# A nanobody against a DNA-binding protein from Alistipes sp. An54

The nanobody covers a patch of helices and adjoining loops, where alanines and leucines lie among charged and polar side chains. This surface belongs to a DNA-binding protein from Alistipes sp. An54, and the sequence shown may be one domain of it. All structures and binding effects described here are computed predictions rather than measurements.

Target sequence: MAFDYDYTGNPALLDRRKVAFFASRVVSPTVEEQALHWAEACCATDRIVISGFQSPLEKSVFELLLQARHPVIWALGRALYRRYPPAVEEALAEQRILIFAVRNACRTGWQTA

Starting nanobody: EVQLQASGGGFVQPGGSLRLSCAASGAISNTIIMGWFRQAPGKEREFVSAIGFLIRGSHYYADSVKGRFTISRDNSKNTVYLQMNSLRAEDTATYYCAWKIFTSGGRVKFYWGQGTQVTVSS

Backbone model:
Amino acid sequence: MAFDYDYTGNPALLDRRKVAFFASRVVSPTVEEQALHWAEACCATDRIVISGFQSPLEKSVFELLLQARHPVIWALGRALYRRYPPAVEEALAEQRILIFAVRNACRTGWQTA
Amino acid sequence: EVQLQASGGGFVQPGGSLRLSCAASGAISNTIIMGWFRQAPGKEREFVSAIGFLIRGSHYYADSVKGRFTISRDNSKNTVYLQMNSLRAEDTATYYCAWKIFTSGGRVKFYWGQGTQVTVSS
């Protein structure tokens, strides 16, 4: 299966230790608290968090990692944006983020570049 | 610039206790996270414990030290402590303190102290 990728940010982050984070759209308050604490603990390590940052909890983790200026990889489920929120633009300027978009074969059909 | 001074290491028998200190000096604005790492000879540096400042009440421990080690801080002295109880031979390592902070120049930096040796042996 072949994908077209668009990206912006720092591709050197792909060479670093990574941990993936995903969470269901609805989670208990206990799971939410545990995940946020896990994310803060990651900020003390050399591990880069990779996620789609789509679900509400995933977005909260993203905000925490950006606030901590911790490196992240953002796998978008859509095309790249032309502009990003200020915290993301800061991360791009500081080369702390890699944002990539994989074309969505399930919604818009597969295509190769 | 921020300088970190770690102290309190030493020799102790198994089951004993030590208290490590890490004092920071220099221009510190917003602290993000501060903590302790350790490295035994021939091994990779590993996380031990940290205090996070982004979430209230945020104290973190590696599984191997939970229940035996306690991290704390004294904001008036810019000092973080690691109380190490019930020490075991596998706790033998050089212990490093580290701080991730915003500097006065607006950048984020991760500062490391000099290590302090902890040796647990009968």

Numbering runs sequentially along each chain, without an antibody scheme. Mutations are always in the binder, and each design is built from and compared with the incumbent, the best design so far.

## Leucine in place of Lys100

Before I order leucine in place of Lys100, does it hurt binding? Yes, predicted binding suffers badly.

In CDR3, Lys100 hydrogen-bonds to the target's His70 and the backbone of its Ala68. Leucine's side chain cannot make such bonds, which may explain why the variant has no reliable placement on the target. Lysine stays.

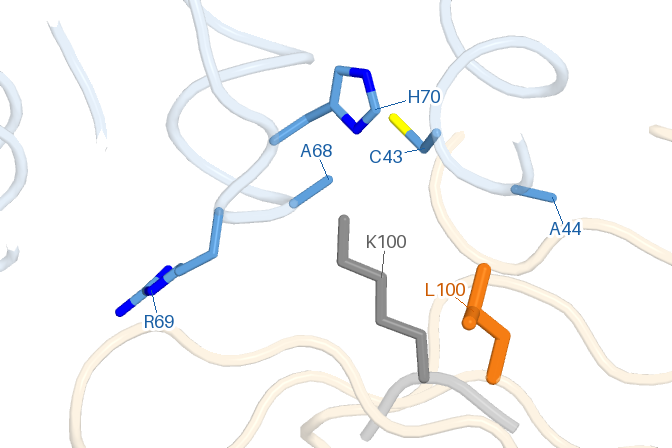
Leucine (new, orange) in place of Lys100 (old, gray), with target residues in blue, including Ala68, Arg69 and His70. Each close-up shows one of several predicted models, with close polar atoms joined by dashes; the text counts only contacts that most of the models share.

## Tyrosine in place of Gly105

In brief, what is the expected effect of tyrosine in place of Gly105? It is expected to leave binding about the same.

Neither residue keeps a lasting contact with the target from this CDR3 position, so the ring apparently has nothing to engage. Glycine is kept.

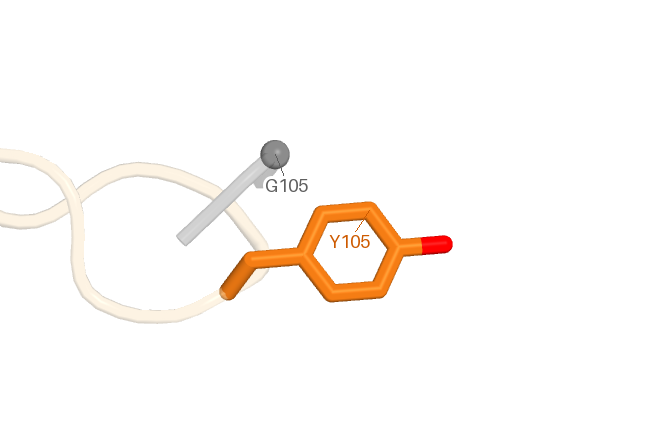
Tyrosine in place of Gly105, with the old binder laid onto the new pose and no target residue near enough to draw.

## Valine in place of Gly52, proline in place of Leu54

How would you describe the impact of valine in place of Gly52 with proline in place of Leu54? Strongly negative, the prediction says.

In CDR2, Gly52 only grazes target Glu40, while Leu54 bonds to it through the backbone and rests against target Leu64, Gln67 and Ala68. The variant finds no convincing pose and is dropped. Proline removes a backbone NH and valine may crowd the loop, but their effects cannot be separated.

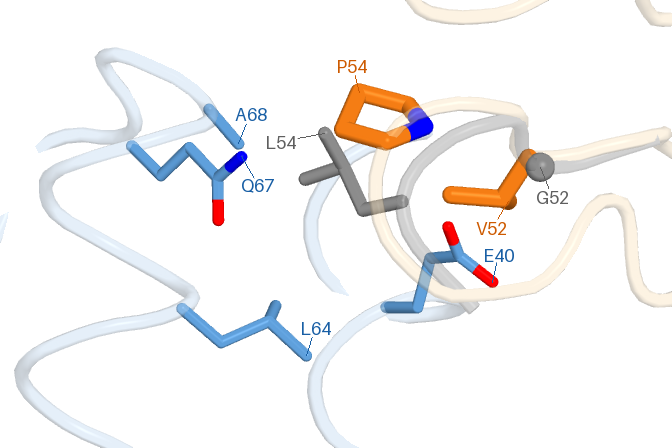
Proline in place of Leu54 and valine in place of Gly52, laid onto the earlier pose beside target Glu40, Leu64, Gln67 and Ala68.

## Leucine in place of Ser58

Does the design with leucine in place of Ser58 bind more tightly than the incumbent? No, its predicted binding is far weaker.

Ser58, in CDR2, hydrogen-bonds to target Glu40. With leucine, the binder's position becomes uncertain, perhaps because a larger, greasy side chain suits this polar spot poorly. Serine remains.

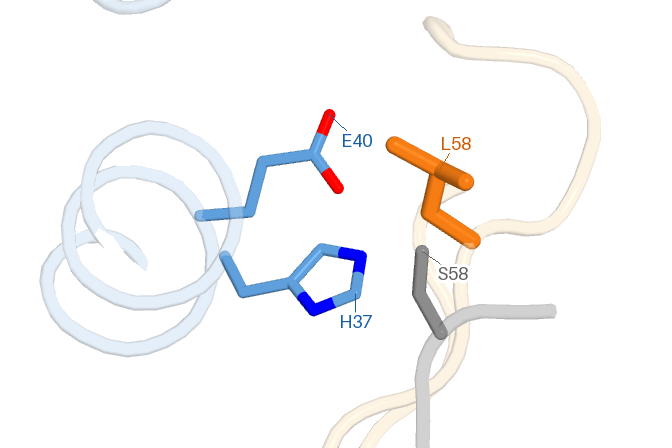
Leucine in place of Ser58, with target His37 and Glu40.

## Serine in place of Ile55

Before serine in place of Ile55 goes on the order sheet, does it hurt binding? Yes, modelled binding falls sharply.

Ile55, in CDR2, lies against target Leu36, His37, Glu40 and Leu64, and its backbone bonds to that glutamate. Serine is probably too small and polar to cover this partly hydrophobic patch, and no dependable complex emerges. The mutation is discarded.

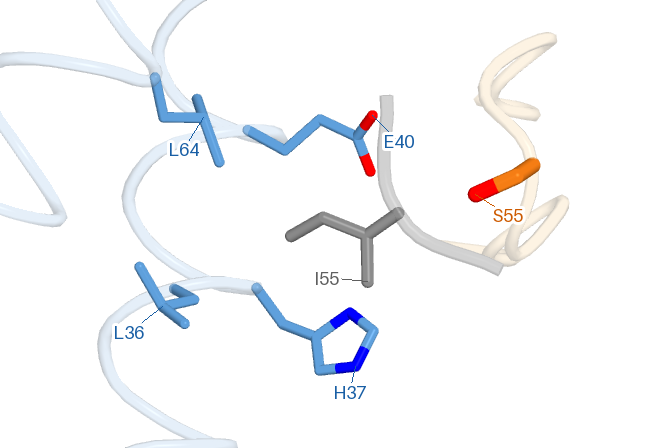
Serine in place of Ile55, laid onto the earlier pose beside target Leu36, His37, Glu40 and Leu64.

## Alanine in place of Val108

What effect should I expect from alanine in place of Val108? It is expected to enhance binding.

Both residues touch target Arg69, and the gains appear elsewhere in CDR3. Binder Lys100 now bonds to that arginine's backbone, the backbone of binder Gly106 bonds to the same arginine, and binder Arg107 meets target Glu94. The smaller side chain may let the loop settle closer. This design becomes the incumbent.

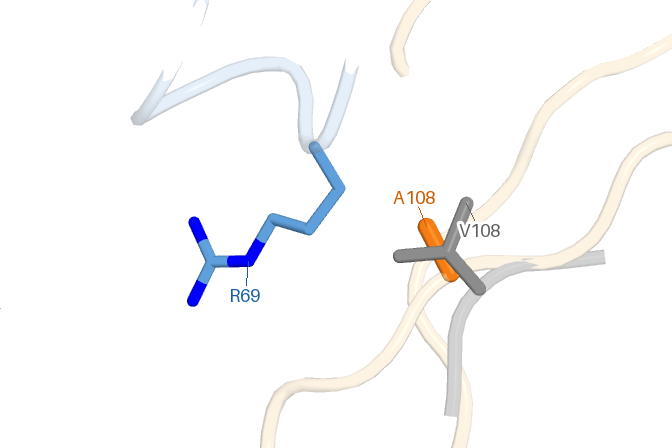
Alanine in place of Val108, with target Arg69.

## Methionine in place of Ile32

How would you describe the impact of methionine in place of Ile32? Most likely negative, by the prediction.

Either residue contacts target Ala68 from CDR1, but binder Ser58 loses its hydrogen bond to target Glu40, and binder Lys100 its bond to the backbone of target Arg69. The longer side chain may nudge the whole binder. Isoleucine stays.

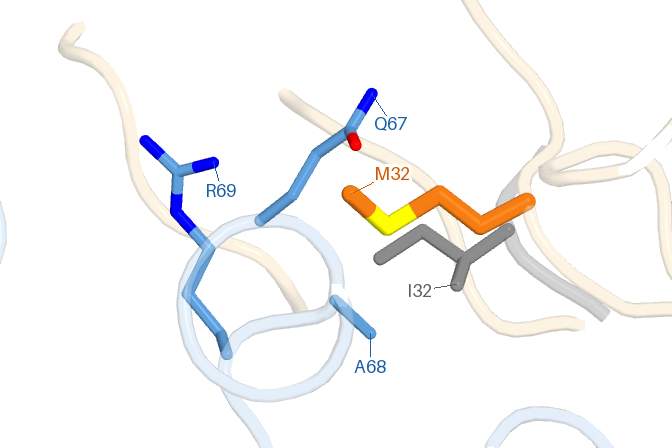
Methionine in place of Ile32, with target Gln67, Ala68 and Arg69.

## Tyrosine in place of Gly106

Does tyrosine in place of Gly106 give tighter binding than the incumbent? No, computed binding is essentially unchanged.

The backbone hydrogen bond to target Arg69 survives, and the tyrosine also leans on target Glu90. That extra contact seems to be worth little, and the mutation is not carried forward.

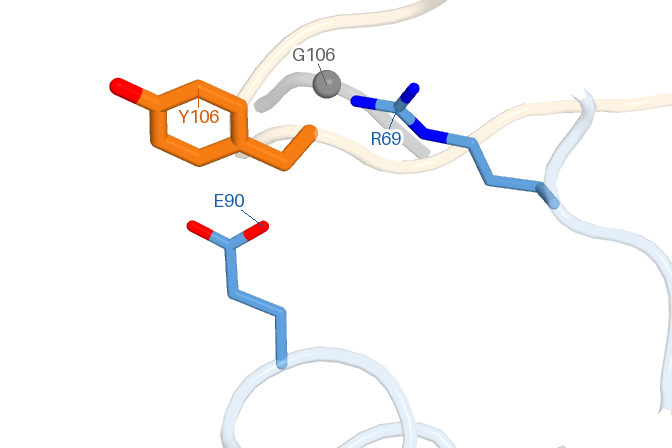
Tyrosine in place of Gly106, with target Arg69 and Glu90.

## Proline in place of Ile32

Before I order proline in place of Ile32, will it hurt binding? Yes, a large loss is predicted.

Ile32 sits against target Ala68, whereas the proline variant cannot be placed with confidence. Proline restricts the backbone and may distort CDR1. The incumbent stands.

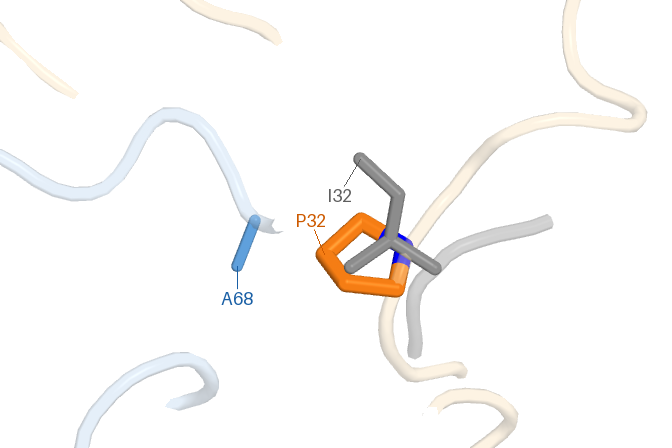
Proline in place of Ile32, with target Ala68.

## Lysine in place of Ile55, tyrosine in place of Phe102

For my report, what is the expected effect of lysine in place of Ile55 with tyrosine in place of Phe102? They are expected to diminish binding greatly.

Ile55 covers the patch around target Leu36 and Leu64, and Phe102 lies against target Arg69. The variant has no trustworthy pose and is set aside. A charge beside those leucines is a plausible cause, though tyrosine may contribute.

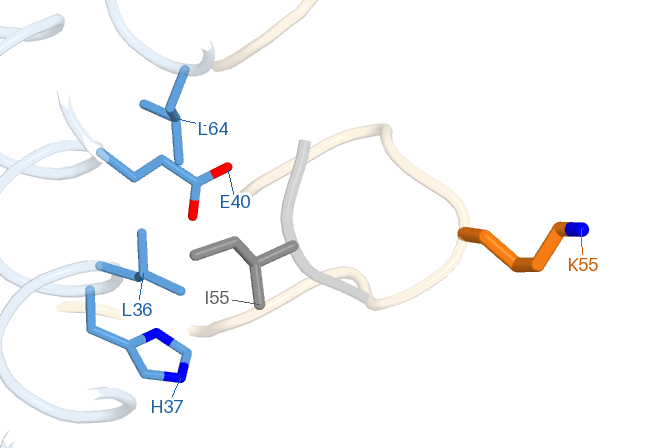
Lysine in place of Ile55, laid onto the earlier pose beside target Leu36, His37, Glu40 and Leu64.

## Glycine in place of Arg107

How would you rate the impact of glycine in place of Arg107? Negligible, the prediction suggests.

Arg107, in CDR3, rests on target Glu94 and forms a salt bridge with it. Glycine reaches the same residue through a backbone hydrogen bond, which may offset the loss. The incumbent is unchanged.

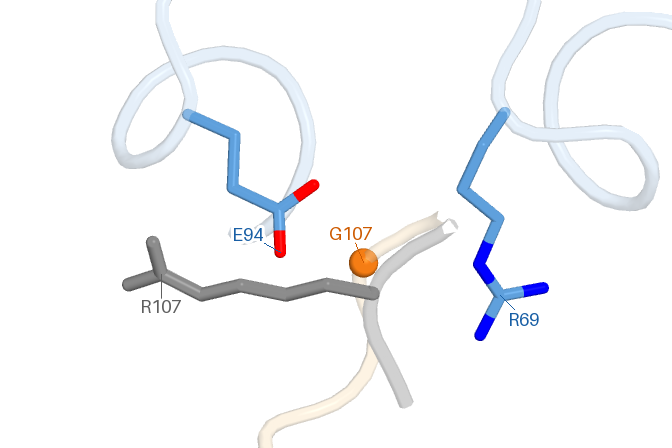
Glycine in place of Arg107, with target Arg69 and Glu94.

## Leucine in place of Phe102, arginine in place of Phe110

With leucine in place of Phe102 and arginine in place of Phe110, does the nanobody bind more tightly? Yes, it is predicted to.

Leucine keeps the contact with target Arg69. Where Phe110 only brushes target Cys43, arginine hydrogen-bonds to the backbone of target Cys43 and Ala44, plausibly because carbonyls near a helix end welcome a positively charged donor. Binder Ser58 loses its bond to target Glu40. Both CDR3 mutations enter the incumbent, and this comparison cannot divide the credit.

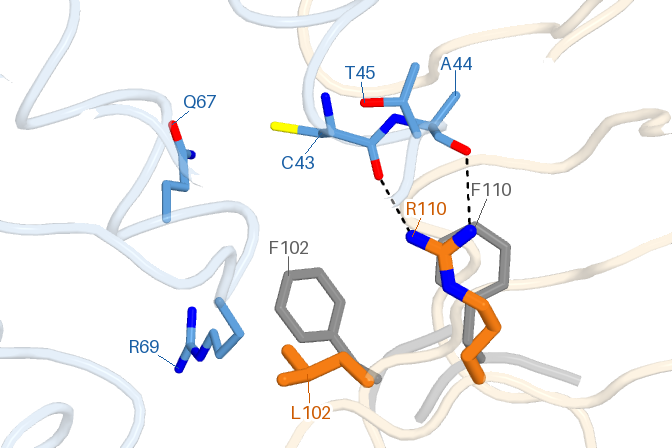
Arginine in place of Phe110 and leucine in place of Phe102, with target residues including Cys43, Ala44 and Arg69.

## Leucine in place of Phe53

Before I add leucine in place of Phe53 to the order, does it hurt binding? No, it is essentially neutral in the prediction.

Both residues hydrogen-bond to target Glu40 through the CDR2 backbone, so the aromatic ring appears dispensable. With nothing gained, phenylalanine stays.

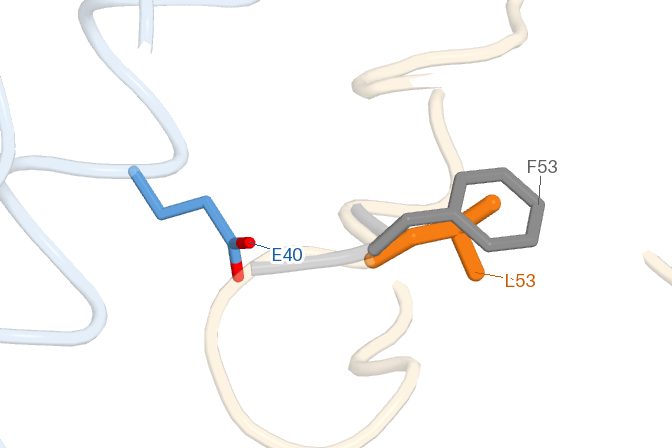
Leucine in place of Phe53, with target Glu40.

## Glutamine in place of Arg110

Briefly, what is the expected effect of glutamine in place of Arg110? It is expected to diminish binding.

Arginine's bonds to the backbone of target Cys43 and Ala44 disappear, and the shorter, uncharged glutamine holds no consistent contact. This single mutation suggests that arginine's reach or charge matters here. Arg110 is retained.

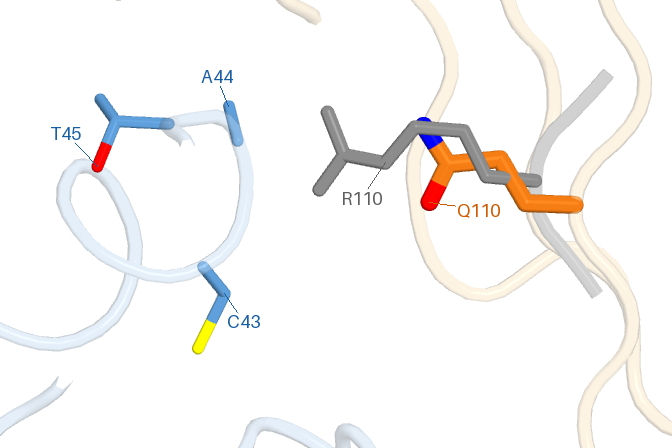
Glutamine in place of Arg110, with target Cys43, Ala44 and Thr45.

## Asparagine in place of Ser58, tyrosine in place of Gly106

How would you describe the impact of asparagine in place of Ser58 with tyrosine in place of Gly106? Most likely negative, as modelled.

Asparagine keeps serine's hydrogen bond to target His37 and also presses against it. Tyrosine keeps the backbone bond to target Arg69 and reaches target Glu90, while binder Arg107 gains a backbone bond to target Glu94. These contacts do not explain the decline. Tyrosine's earlier neutrality casts suspicion on asparagine, without proof. Neither is kept.

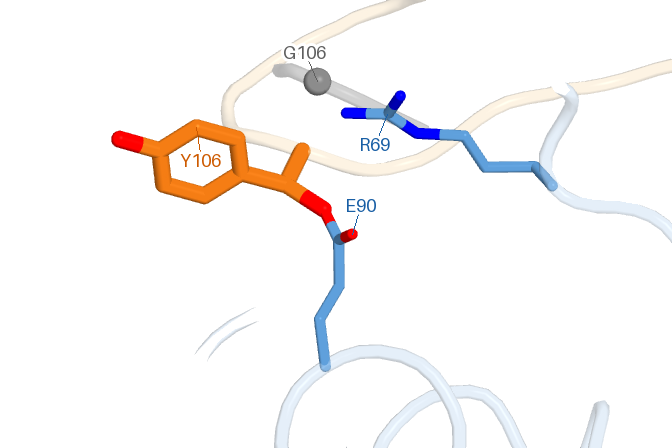
Tyrosine in place of Gly106, with target Arg69 and Glu90.

## Valine in place of Ile55, proline in place of Arg107

Does valine in place of Ile55 with proline in place of Arg107 give tighter binding than the incumbent? Yes, computed binding is tighter.

Valine preserves the packing against target Leu36, His37 and Glu40 and the backbone bond to that glutamate, though both it and binder Leu54 leave target Leu64. Proline rests on target Arg96, whereas arginine lies against target Glu94.

Elsewhere, binder Ser58 regains target Glu40, binder Tyr60 bonds to the backbone of target His37, and binder Lys100 trades the backbone of target Ala68 for that of Cys43. The salt bridge from binder Glu44 to target Arg17 is lost. The binder seems to reseat itself, with neither mutation separately credited. Both join the incumbent.

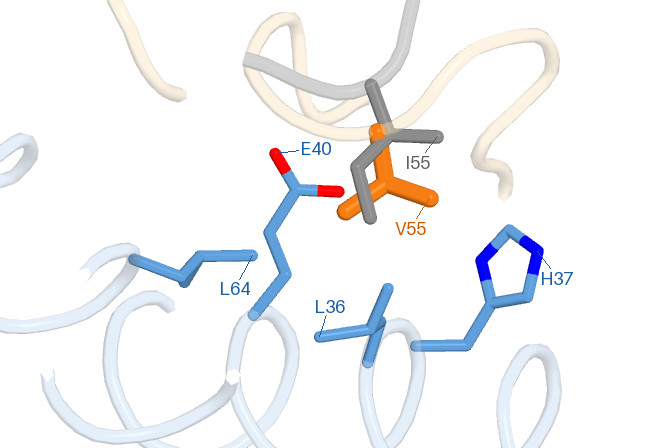
Valine in place of Ile55, with target Leu36, His37, Glu40 and Leu64.

## Arginine in place of Ile33, tryptophan in place of Thr103

Before I order arginine in place of Ile33 with tryptophan in place of Thr103, do they hurt binding? Yes, predicted binding suffers severely.

Ile33, in CDR1, touches target Ala44, and the backbone of Thr103, in CDR3, bonds to target Arg69. Both replacements are bulkier, and either could explain why no credible bound arrangement appears. The pair is dropped.

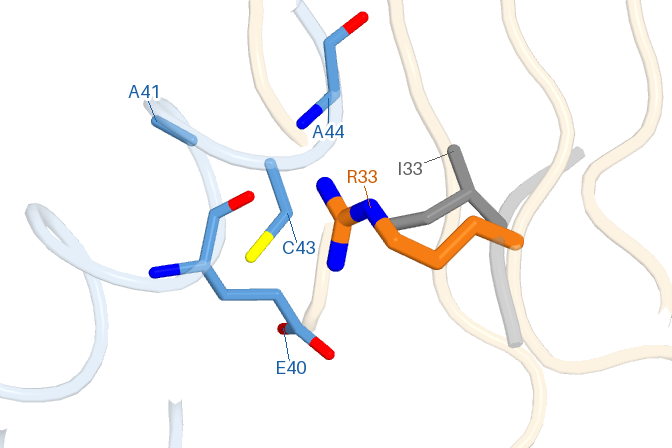
Arginine in place of Ile33, laid onto the earlier pose beside target Glu40, Ala41, Cys43 and Ala44.

## Arginine in place of Ile33, methionine in place of Gly106

What is the expected effect of arginine in place of Ile33 with methionine in place of Gly106? They are expected to weaken binding greatly.

Arginine still touches target Ala44, and now also lies against target Cys43 and bonds to its backbone. Methionine loses glycine's backbone bond to target Glu94, merely skimming it and target Arg69. Binder Leu54 and Ala108 gain packing on target Leu64 and Arg69, respectively. However, binder Tyr60 loses the backbone of target His37, and binder Lys100 loses both its bond to target Cys43 and a salt bridge with target Asp46.

The new arginine may displace that lysine. Both designs containing Arg33 fare badly, although neither tests it alone. The incumbent holds.

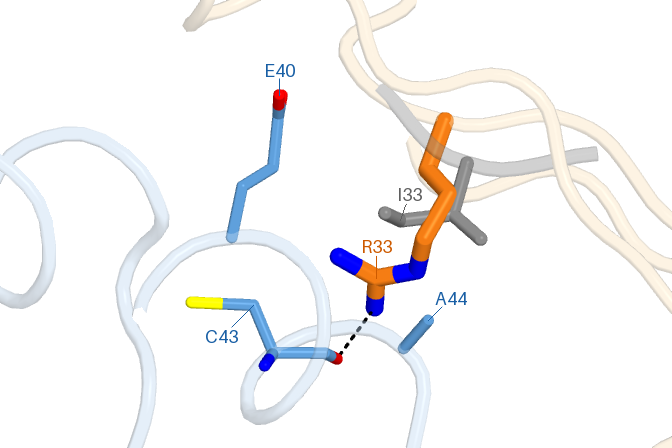
Arginine in place of Ile33, with target Glu40, Cys43 and Ala44.

## The resulting nanobody

The best design carries valine in place of Ile55, leucine in place of Phe102, proline in place of Arg107, alanine in place of Val108 and arginine in place of Phe110. Its predicted binding is far better than that of the starting nanobody, with moderate confidence in the modelled interface.

Final sequence: EVQLQASGGGFVQPGGSLRLSCAASGAISNTIIMGWFRQAPGKEREFVSAIGFLVRGSHYYADSVKGRFTISRDNSKNTVYLQMNSLRAEDTATYYCAWKILTSGGPAKRYWGQGTQVTVSS

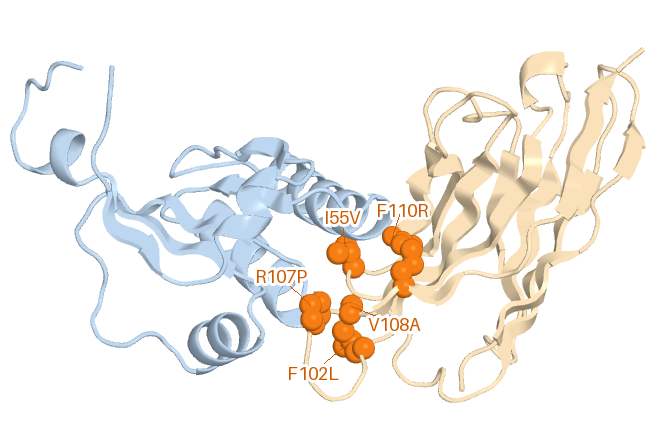
The whole final complex, with the target pale blue, the binder pale orange and side chains that differ from the start as orange spheres.

## What this target wants from a binder

Around target His37 and Glu40, the predictions favor hydrogen bonds from the backbone of binder residues 53 to 55, a small polar serine at 58, and framework Tyr60, which is never varied. Beside these they favor aliphatic side chains: valine or isoleucine at binder position 55, leucine at 54, and isoleucines at 32 and 33 against the target's alanines.

In CDR3 they favor long, positive side chains at 100 and 110, which reach the target's backbone around Cys43 and pair with its Asp46. Binder Leu102 and a small Ala108 sit by target Arg69, and binder Pro107 meets target Arg96, though the leucine and proline are tested only alongside other mutations. Binder positions 53, 105, 106 and 107 each tolerate the single mutation tried.

The predictions disfavor leucine at binder position 58 or 100, serine at 55, methionine or proline at 32, and glutamine at 110. On the weaker evidence of paired mutations, they also argue against arginine at 33, proline at 54, lysine at 55 and asparagine at 58.